# Mutating an antibody Fv against a YbjN domain-containing protein

The target is a YbjN domain-containing protein from Coatesbacteria bacterium: MATPKDIEGYLDKSGYDFEKVDYGVWTINLPDLGKIAITHNEPLVVIRMKVADLPRKKGLEELYRKLLEMNSDEVVHGAFSIKGDSVILVDTLEDSKLDENELVASISSLEFAASRSIPVIKDYMGK

The starting antibody Fv is: VH: EVQLVESGGGLVQPGGSLRLSCAASGFTFSDYSIHWVRQAPGKGLEWVASINTKSGSTSYADSVKGRFTISADTSKNTAYLQMNSLRAEDTAVYYCARGNGVKPMALHYFDYWGQGTLVTVSS VL: DIQMTQSPSSLSASVGDRVTITCRASQSIYRALAWYQQKPGKAPKLLIYSGVLLQSGVPSRFSGSRSGTDFTLTISSLQPEDFATYYCQQSYSSKYILTFGQGTKVEIK

In silico complex, binder last:
Amino acid sequence: MATPKDIEGYLDKSGYDFEKVDYGVWTINLPDLGKIAITHNEPLVVIRMKVADLPRKKGLEELYRKLLEMNSDEVVHGAFSIKGDSVILVDTLEDSKLDENELVASISSLEFAASRSIPVIKDYMGK
Amino acid sequence: EVQLVESGGGLVQPGGSLRLSCAASGFTFSDYSIHWVRQAPGKGLEWVASINTKSGSTSYADSVKGRFTISADTSKNTAYLQMNSLRAEDTAVYYCARGNGVKPMALHYFDYWGQGTLVTVSS
Amino acid sequence: DIQMTQSPSSLSASVGDRVTITCRASQSIYRALAWYQQKPGKAPKLLIYSGVLLQSGVPSRFSGSRSGTDFTLTISSLQPEDFATYYCQQSYSSKYILTFGQGTKVEIK
């Protein structure tokens, strides 16, 4: 069962620019994309990233459909979600048998998905 | 024991057609994507085509678009590459490979490969 | 299109040597890169995925790293079975186009 110390060790080896914020809480800075938050809430590790604020306009149904299609077609680990007024990416891992590869694969999946979403969201924002 | 076995390679004249098969076993076929990668004699690897075995979505390299068609038959755990209007530059060993899931547009790496089948396009 | 440039195209090394092979992407691909080993007459074998993650069953002497658009495959202590050609492959392209580097042949000195 991975402990916060184990998870921090995995982050040290990952090559990501991370910062410990509190016990069992870390942030990763992704240049040009934003920050990922990682929280160990035993027995879960939650990896979360805010991708964008939702625009204050109607007719966002096409954007929501496209984000759901990206979940189906492009997001390997995790998913796009709406939380409040934000588009987020979330992945949830079990801490039992969690290793470096699984944690880093989840982080890199969110990084990839976020990078792919930028032109998509911009297109709907400019409409 | 994941296995991928290619068949259907051979000698064909320019302008001709050939159909390759990739028989899969040892895994749930509909949980993974199937890809064709070719290697001309003495040359490097070139991706050719991909298929999502669950949805049937496909993608192709520009060099083969309009000439090659990838397909899959989930009842037979087999993928196919129909090659039409063949050219000398299509001469290669053709490998089929398993991708890391059924996401057609996602990060693809190929964890299992067949042994390849030789296609020779020559007068 | 995303081009992958490997260097060197070939190298000679002895058993026990530390070997490094570099692959440069023509644009940012984040960590969407894999490394393969291919021996003559055989299919390629996956070594590293997501730029840095070791595939199951691959010896720990193999490692991957990233610095910007430069990716490095390292063999910490070359073994006789490691003489092969190595390829990188990107999977970032939104056009669903996958590209390989041209290969690096590792030969016995």
């Amino acid at each position: 069962m991975a402990t916060p110390k184990d998870i921090e060790g995995y982050l040290d080896k990952s090559g990501y620019d991370f910062e410990k914020v509190d016990y069992g809480v870390w942030t990763i800075n992704l240049p040009d994309l934003g920050k990922i938050a990682i929280t160990h809430n035993e027995p879960l590790v939650v990896i979360r990233m805010k991708v964008a604020d939702l625009p204050r306009k109607k007719g966002l149904e096409e954007l929501y459909r496209k984000l759901l299609e990206m979940n189906s077609d492009e997001v390997v680990h995790g998913a796009f979600s709406i939380k409040g007024d934000s588009v987020i990416l979330v992945d949830t891992l079990e801490d039992s048998k969690l290793d470096e590869n699984e944690l880093v694969a989840s982080i890199s999946s969110l990084e990839f998905a976020a990078s792919r979403s930028i032109p998509v969201i911009k297109d709907y924002m400019g409409k | 024991e994941v296995q991928l076995v290619e068949s259907g390679g051979g000698l064909v004249q320019p302008g001709g057609s050939l159909r390759l098969s990739c028989a899969a076993s040892g895994f749930t076929f509909s949980d993974y994507s199937i890809h064709w990668v070719r290697q001309a004699p003495g040359k490097g690897l070139e991706w050719v085509a991909s298929i999502n075995t669950k949805s049937g979505s496909t993608s192709y390299a520009d060099s083969v678009k309009g000439r090659f068609t990838i397909s899959a038959d989930t009842s037979k755990n087999t993928a196919y590459l129909q090659m039409n209007s063949l050219r000398a530059e299509d001469t290669a060993v053709y490998y089929c490979a398993r991708g890391n899931g059924v996401k057609p547009m996602a990060l693809h790496y190929f964890d299992y490969w067949g042994q390849g089948t030789l296609v020779t396009v020559s007068s | 299109d995303i081009q992958m440039t490997q260097s060197p195209s070939s190298l000679s090394a002895s058993v026990g040597d530390r070997v490094t092979i570099t692959c440069r992407a023509s644009q940012s691909i984040y960590r969407a890169l894999a490394w393969y080993q291919q021996k003559p007459g055989k299919a390629p074998k996956l070594l590293i995925y997501s730029g840095v993650l070791l595939q199951s069953g691959v010896p720990s002497r193999f490692s991957g790293s990233r610095s910007g658009t430069d990716f490095t495959l390292t063999i910490s202590s070359l073994q006789p079975e490691d003489f092969a050609t190595y390829y990188c492959q990107q999977s970032y392209s939104s056009k669903y186009i996958l590209t390989f580097g041209q290969g690096t042949k590792v030969e016995i000195k």

The site comprises a helical face from Asn101 to Arg116, the Asn71–His77 segment, Ser14–Tyr16 and Leu33. Target residues have no prefix, while H: and L: mark the binder's heavy and light chains, each numbered sequentially. All structures and binding changes are computed predictions, not experimental observations. Each round mutates the incumbent, the best design so far.

## Round 1: L:Tyr92His + L:Ser93Trp

In CDR-L3, L:Tyr92 rests against Phe112 and hydrogen-bonds to Ser115, and both mutated positions bond to Arg116 through their backbones. Predicted binding is much weaker. No reliable pose emerges, so neither mutation can be singled out.

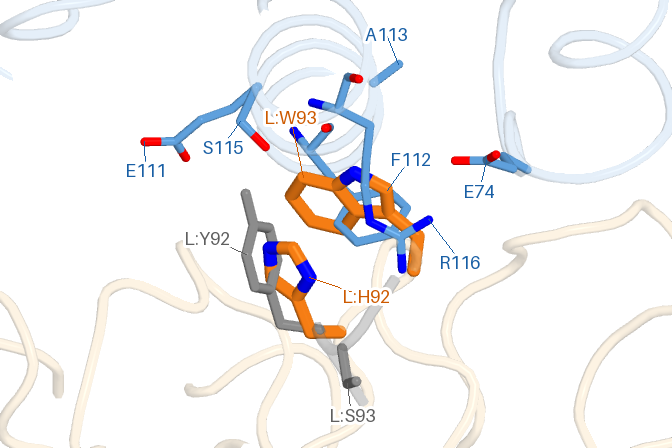
L:Tyr92His + L:Ser93Trp is overlaid on the earlier pose near Phe112, Ser115 and Arg116, with old side chains gray, new ones orange and target residues blue. The close-ups each come from a single predicted structure, whose polar contacts are dashed; some don't hold up in repeat predictions, and the text doesn't count them.

## Round 2: L:Val52Asp

L:Val52 in CDR-L2 only grazes Val104. Predicted affinity decreases sharply, and the variant cannot be placed with confidence. A carboxylate may be costly to desolvate beside this hydrophobic residue.

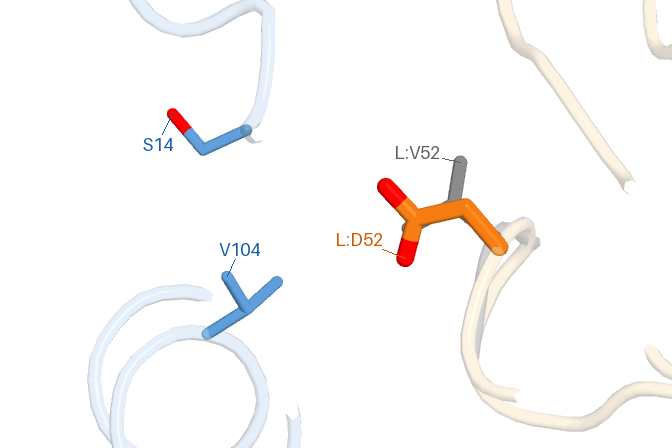
L:Val52Asp is overlaid on the earlier pose beside Ser14 and Val104.

## Round 3: H:Pro104Asn + H:Ala106Tyr

In CDR-H3, H:Pro104 contacts Asp73 and H:Ala106 contacts Glu74. The pair is predicted to be strongly deleterious. The pose is uncertain, although tyrosine may be too bulky for the space alanine occupies.

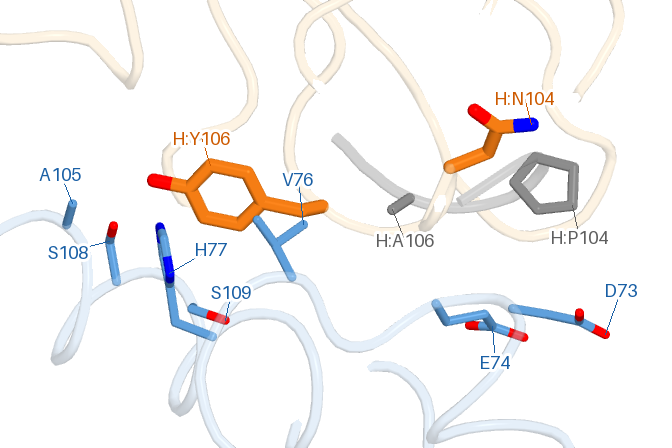
H:Pro104Asn + H:Ala106Tyr is overlaid on the earlier pose near Asp73, Glu74 and Val76.

## Round 4: H:Asn100Ile + L:Arg31Gln

H:Asn100 in CDR-H3 brushes Val76, while L:Arg31 in CDR-L1 hydrogen-bonds to the Ser14 backbone and lies against Tyr16. The modelled interaction gets much weaker, with no dependable pose. Glutamine may lack arginine's reach, but the two effects are not separated.

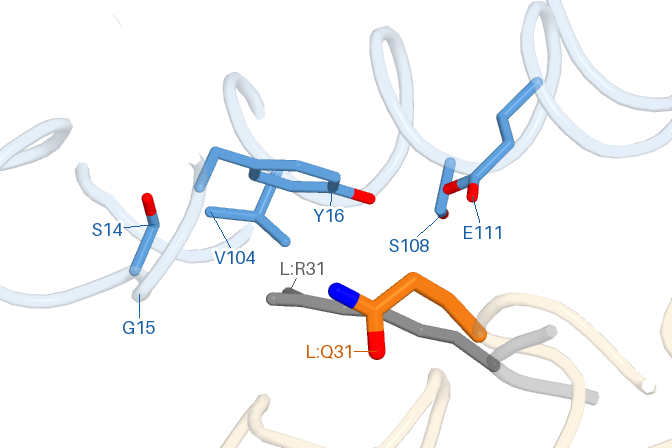
L:Arg31Gln is shown with Ser14, Tyr16 and Glu111.

## Round 5: L:Ser50Tyr

L:Ser50 in CDR-L2 makes marginal contact with Ser108. Predicted binding is stronger, and the variant becomes the incumbent. The tyrosine packs against Ala105, and neighbouring L:Tyr49 gains a hydrogen bond to Asn101. The ring probably covers helix surface that serine leaves open.

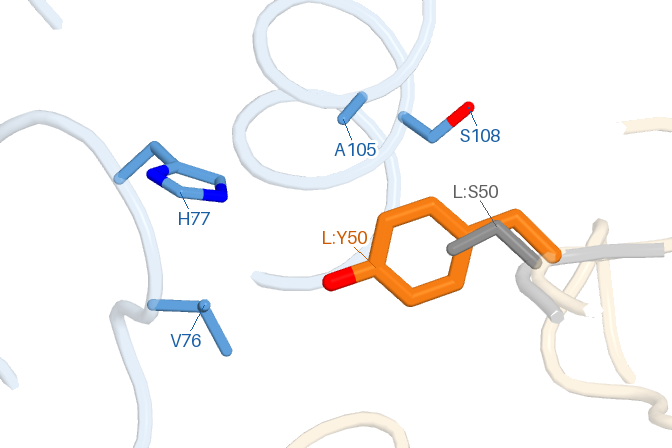
L:Ser50Tyr is shown with His77, Ala105 and Ser108.

## Round 6: H:Leu107Pro + L:Tyr50Val

H:Leu107 in CDR-H3 touches Phe112, and L:Tyr50 covers Ala105. Predicted binding is reduced. Proline still meets Phe112, but valine gives up Ala105 and only skims Ser108. H:Lys103 also shifts its contacts, losing its bond to Asn71. Both lost packing and an altered loop may contribute.

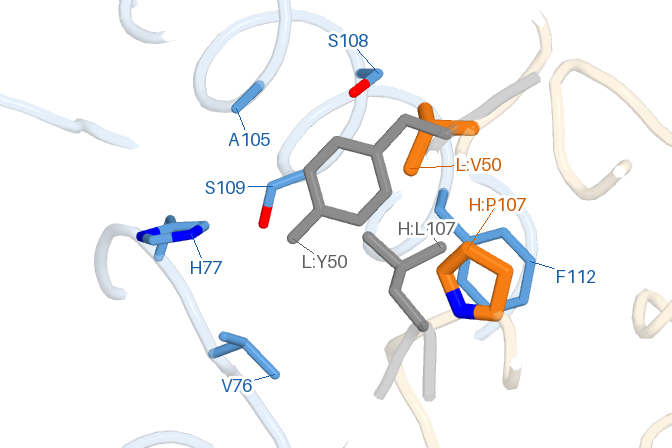
H:Leu107Pro + L:Tyr50Val is shown with Ala105, Ser108 and Phe112.

## Round 7: H:Met105Ile + L:Arg31Leu

H:Met105 in CDR-H3 contacts Glu74 and makes backbone hydrogen bonds to Asp73 and Arg116; L:Arg31 engages Ser14 and Tyr16. Predicted affinity decreases greatly, and the binding geometry is unresolved. Leucine cannot supply a side-chain bond to Ser14, which may account for part of the loss.

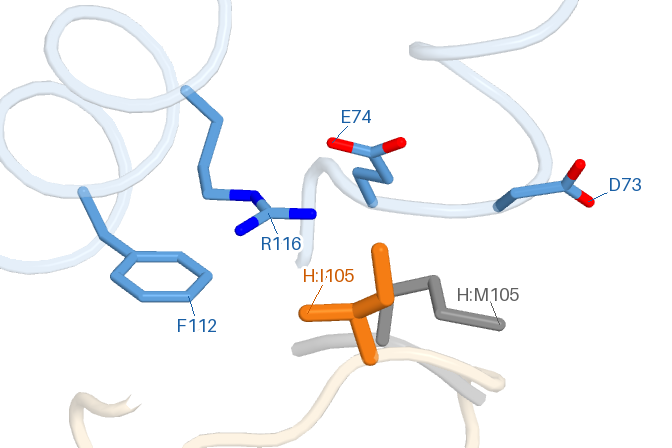
H:Met105Ile is shown with Asp73, Glu74 and Arg116.

## Round 8: L:Tyr96Ala

L:Tyr96 in CDR-L3 scarcely reaches Arg116. The mutation is predicted to be beneficial and is carried forward. Alanine makes no persistent target contact, but L:Ser94 gains packing against Arg116. Removing the ring may let the loop settle around that arginine.

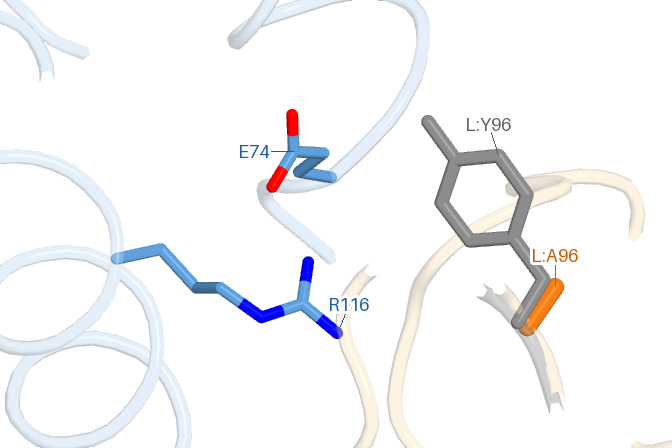
L:Tyr96Ala is shown with Glu74 and Arg116.

## Round 9: H:Lys54Ser + H:Leu107Met

H:Lys54 in CDR-H2 has no stable target contact, whereas H:Leu107 lies against Val76 and Phe112. Predicted binding is improved, and both mutations are kept. Methionine contacts Ser108 and Phe112, L:Ala32 gains contact with Phe112, and the serine remains unengaged. Flexible methionine may fit the helix better, although removing the lysine's charge could also matter.

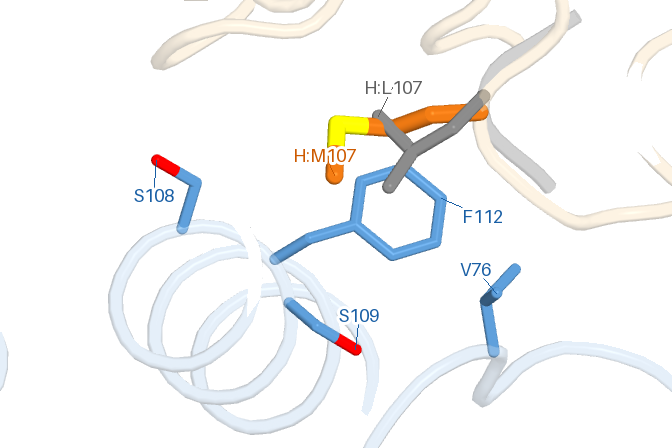
H:Leu107Met is shown with Val76, Ser108 and Phe112.

## Round 10: L:Ser93Asp

L:Ser93 hydrogen-bonds to Arg116 through its backbone. Predicted binding is essentially unchanged, so the incumbent stays. Aspartate keeps that bond without adding a salt bridge, which probably explains the neutral result.

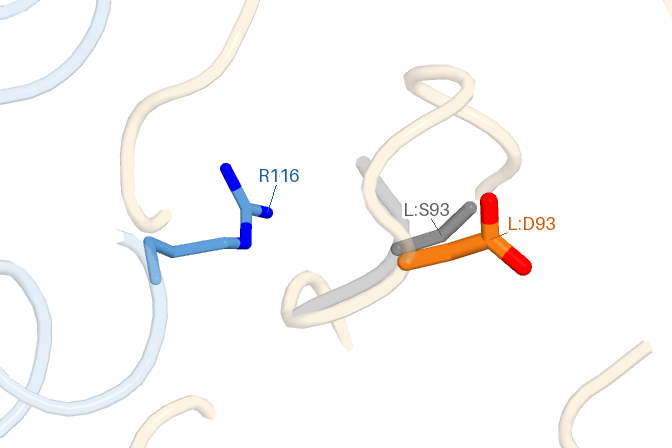
L:Ser93Asp is shown with Arg116.

## Round 11: H:Pro104Ile + H:Met105Asn + L:Tyr30Val + L:Ser93Asp

H:Pro104 touches Asp73, and H:Met105 engages Asp73, Glu74 and Arg116. L:Tyr30 in CDR-L1 contacts Leu33, Glu111 and Ser115, while L:Ser93 bonds to Arg116. Predicted affinity increases, and all four mutations enter the incumbent.

Both heavy-chain positions release Asp73, but H:Asn105 adds a side-chain hydrogen bond to Arg116. L:Val30 sits against Glu111 and Phe112, L:Asp93 keeps the backbone bond, and H:Met107 extends to Ser109. The added bond and revised packing are plausible causes, though no single mutation can take the credit.

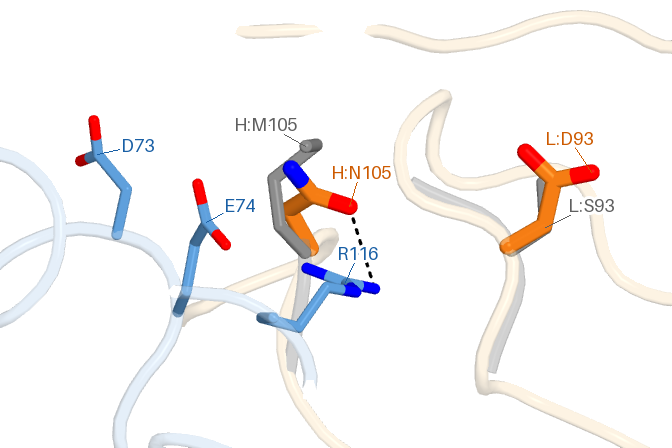
H:Met105Asn + L:Ser93Asp is shown with Asp73, Glu74 and Arg116.

## Round 12: L:Tyr49Gln + L:Tyr92Trp

Framework residue L:Tyr49 hydrogen-bonds to Asn101, and L:Tyr92 engages Phe112, Ser115 and Arg116. The modelled interaction gets weaker. Tryptophan preserves those contacts and adds packing against Arg116, but glutamine disengages, and the L:Leu54 backbone also loses its bond to Asn101. Releasing Asn101 is the likelier cause.

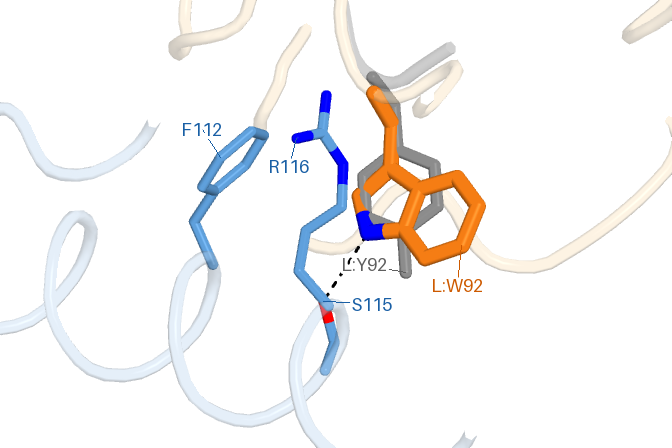
L:Tyr92Trp is shown with Phe112, Ser115 and Arg116.

## Round 13: L:Ser91Asp

L:Ser91 in CDR-L3 lightly touches Phe112 and Arg116. Predicted binding is greatly reduced. Aspartate only grazes Phe112 and forms no salt bridge. Despite some new packing elsewhere, H:Asn105 loses its side-chain bond to Arg116, and H:Met107 leaves Ser108 and Ser109. An unpaired charge near Phe112 may disturb the adjoining CDR-H3.

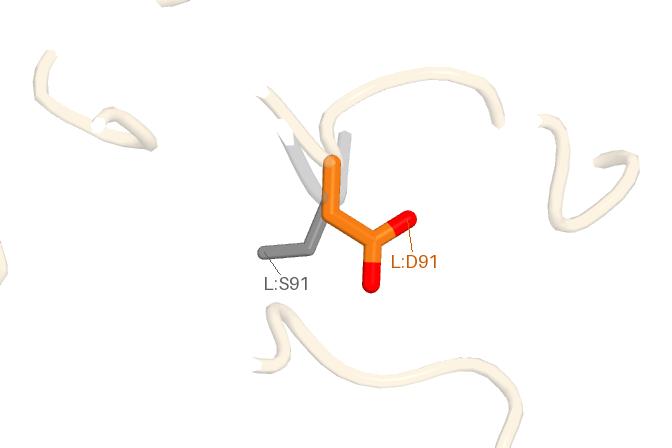
L:Ser91Asp is shown with no target residue close enough to be drawn.

## Round 14: H:Lys103Ile + L:Arg31Lys + L:Leu53Phe + L:Asp93Glu

H:Lys103 in CDR-H3 bonds to the Asn71 and Val75 backbones, and L:Arg31 to Ser14 and Tyr16. L:Leu53 in CDR-L2 contacts Asn101, Val104 and Ala105, while the L:Asp93 backbone holds Arg116. Predicted binding is far weaker, and no trustworthy pose results. Isoleucine cannot replace lysine's side-chain hydrogen bonds, but any of the four mutations may contribute.

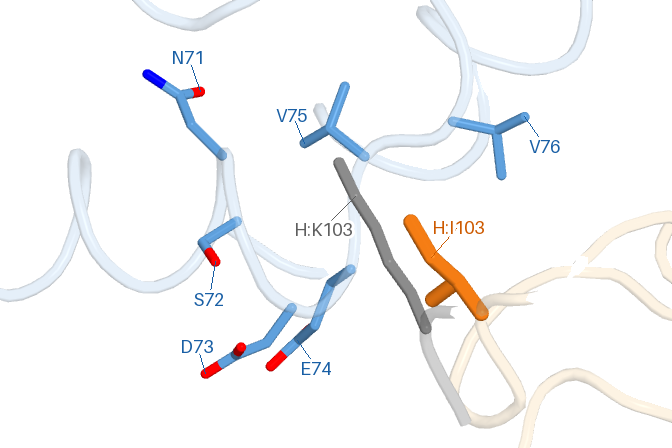
H:Lys103Ile is shown with Asn71, Asp73 and Val75.

## Round 15: L:Leu53Ile

L:Leu53 lies across Asn101, Val104 and Ala105. The mutation is predicted to be roughly neutral and is not kept. Isoleucine covers the same residues, suggesting that either aliphatic shape fits. L:Tyr49 and L:Leu54 lose their bonds to Asn101, and H:Asn105 its side-chain bond to Arg116. The contacts do not explain why this costs so little, which weakens the earlier explanations based on these bonds.

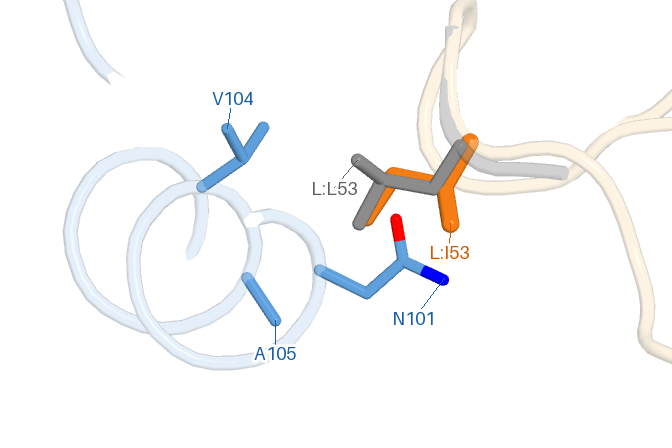
L:Leu53Ile is shown with Asn101, Val104 and Ala105.

## Round 16: L:Ala32Ile + L:Val52Leu + L:Ser91Tyr + L:Ser94Gly

L:Ala32 in CDR-L1 contacts Phe112, and L:Ser94 in CDR-L3 contacts Arg116. L:Ser91 grazes both, and L:Val52 brushes Ser14 and Val104. The set is predicted to be strongly deleterious.

Leucine now meets Ser14, tyrosine meets Phe112, and L:Arg31 gains a salt bridge with Glu111. However, isoleucine loses Phe112, glycine hardly reaches Arg116, and H:Asn105 stops bonding to Arg116. Added bulk near Phe112 may push the surrounding loops out of position.

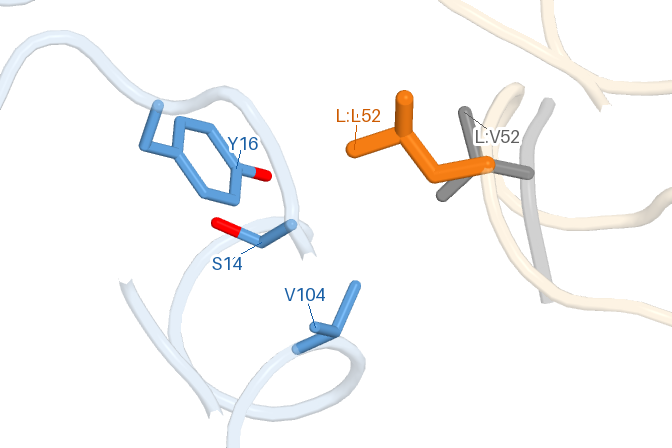
L:Val52Leu is shown with Ser14, Tyr16 and Val104.

## The final design

The round 11 variant is the best overall, with much stronger predicted binding than the start. It carries H:Lys54Ser + H:Pro104Ile + H:Met105Asn + H:Leu107Met + L:Tyr30Val + L:Ser50Tyr + L:Ser93Asp + L:Tyr96Ala, and its interface is modelled with confidence.

Its sequence is: VH: EVQLVESGGGLVQPGGSLRLSCAASGFTFSDYSIHWVRQAPGKGLEWVASINTSSGSTSYADSVKGRFTISADTSKNTAYLQMNSLRAEDTAVYYCARGNGVKINAMHYFDYWGQGTLVTVSS VL: DIQMTQSPSSLSASVGDRVTITCRASQSIVRALAWYQQKPGKAPKLLIYYGVLLQSGVPSRFSGSRSGTDFTLTISSLQPEDFATYYCQQSYDSKAILTFGQGTKVEIK

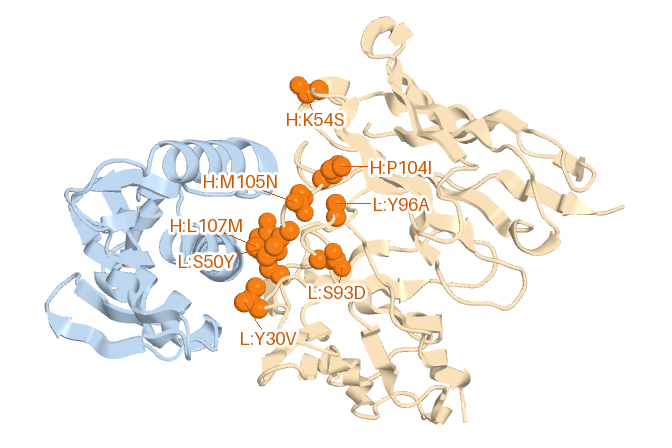
The final complex shows the target in pale blue, the binder in pale orange and the mutated side chains as orange spheres.

## What the target wants from a binder

The predictions favor hydrophobic coverage of the Asn101–Arg116 helix: tyrosine at L:50 over Ala105, leucine or isoleucine at L:53, and H:Met107, L:Val30, L:Ala32 and L:Tyr92 around Phe112. Arg116 takes backbone hydrogen bonds from L:92, L:93 and H:105, where asparagine adds a side-chain bond. Nearby, alanine is preferred to tyrosine at L:96.

Long, basic side chains hold the flanks, with H:Lys103 bonding to Asn71 and Val75, and L:Arg31 to Ser14 and Tyr16. Every variant replacing either has much weaker predicted binding, though always alongside other mutations. From the framework, L:Tyr49 bonds to Asn101 and L:Arg66 forms a salt bridge with Glu111.

The predictions most clearly disfavor aspartate at L:52 and L:91, even though the original residues hardly touch the target. Less certainly, because the evidence comes from combined mutations, they disfavor added bulk at L:32, L:91 and H:106.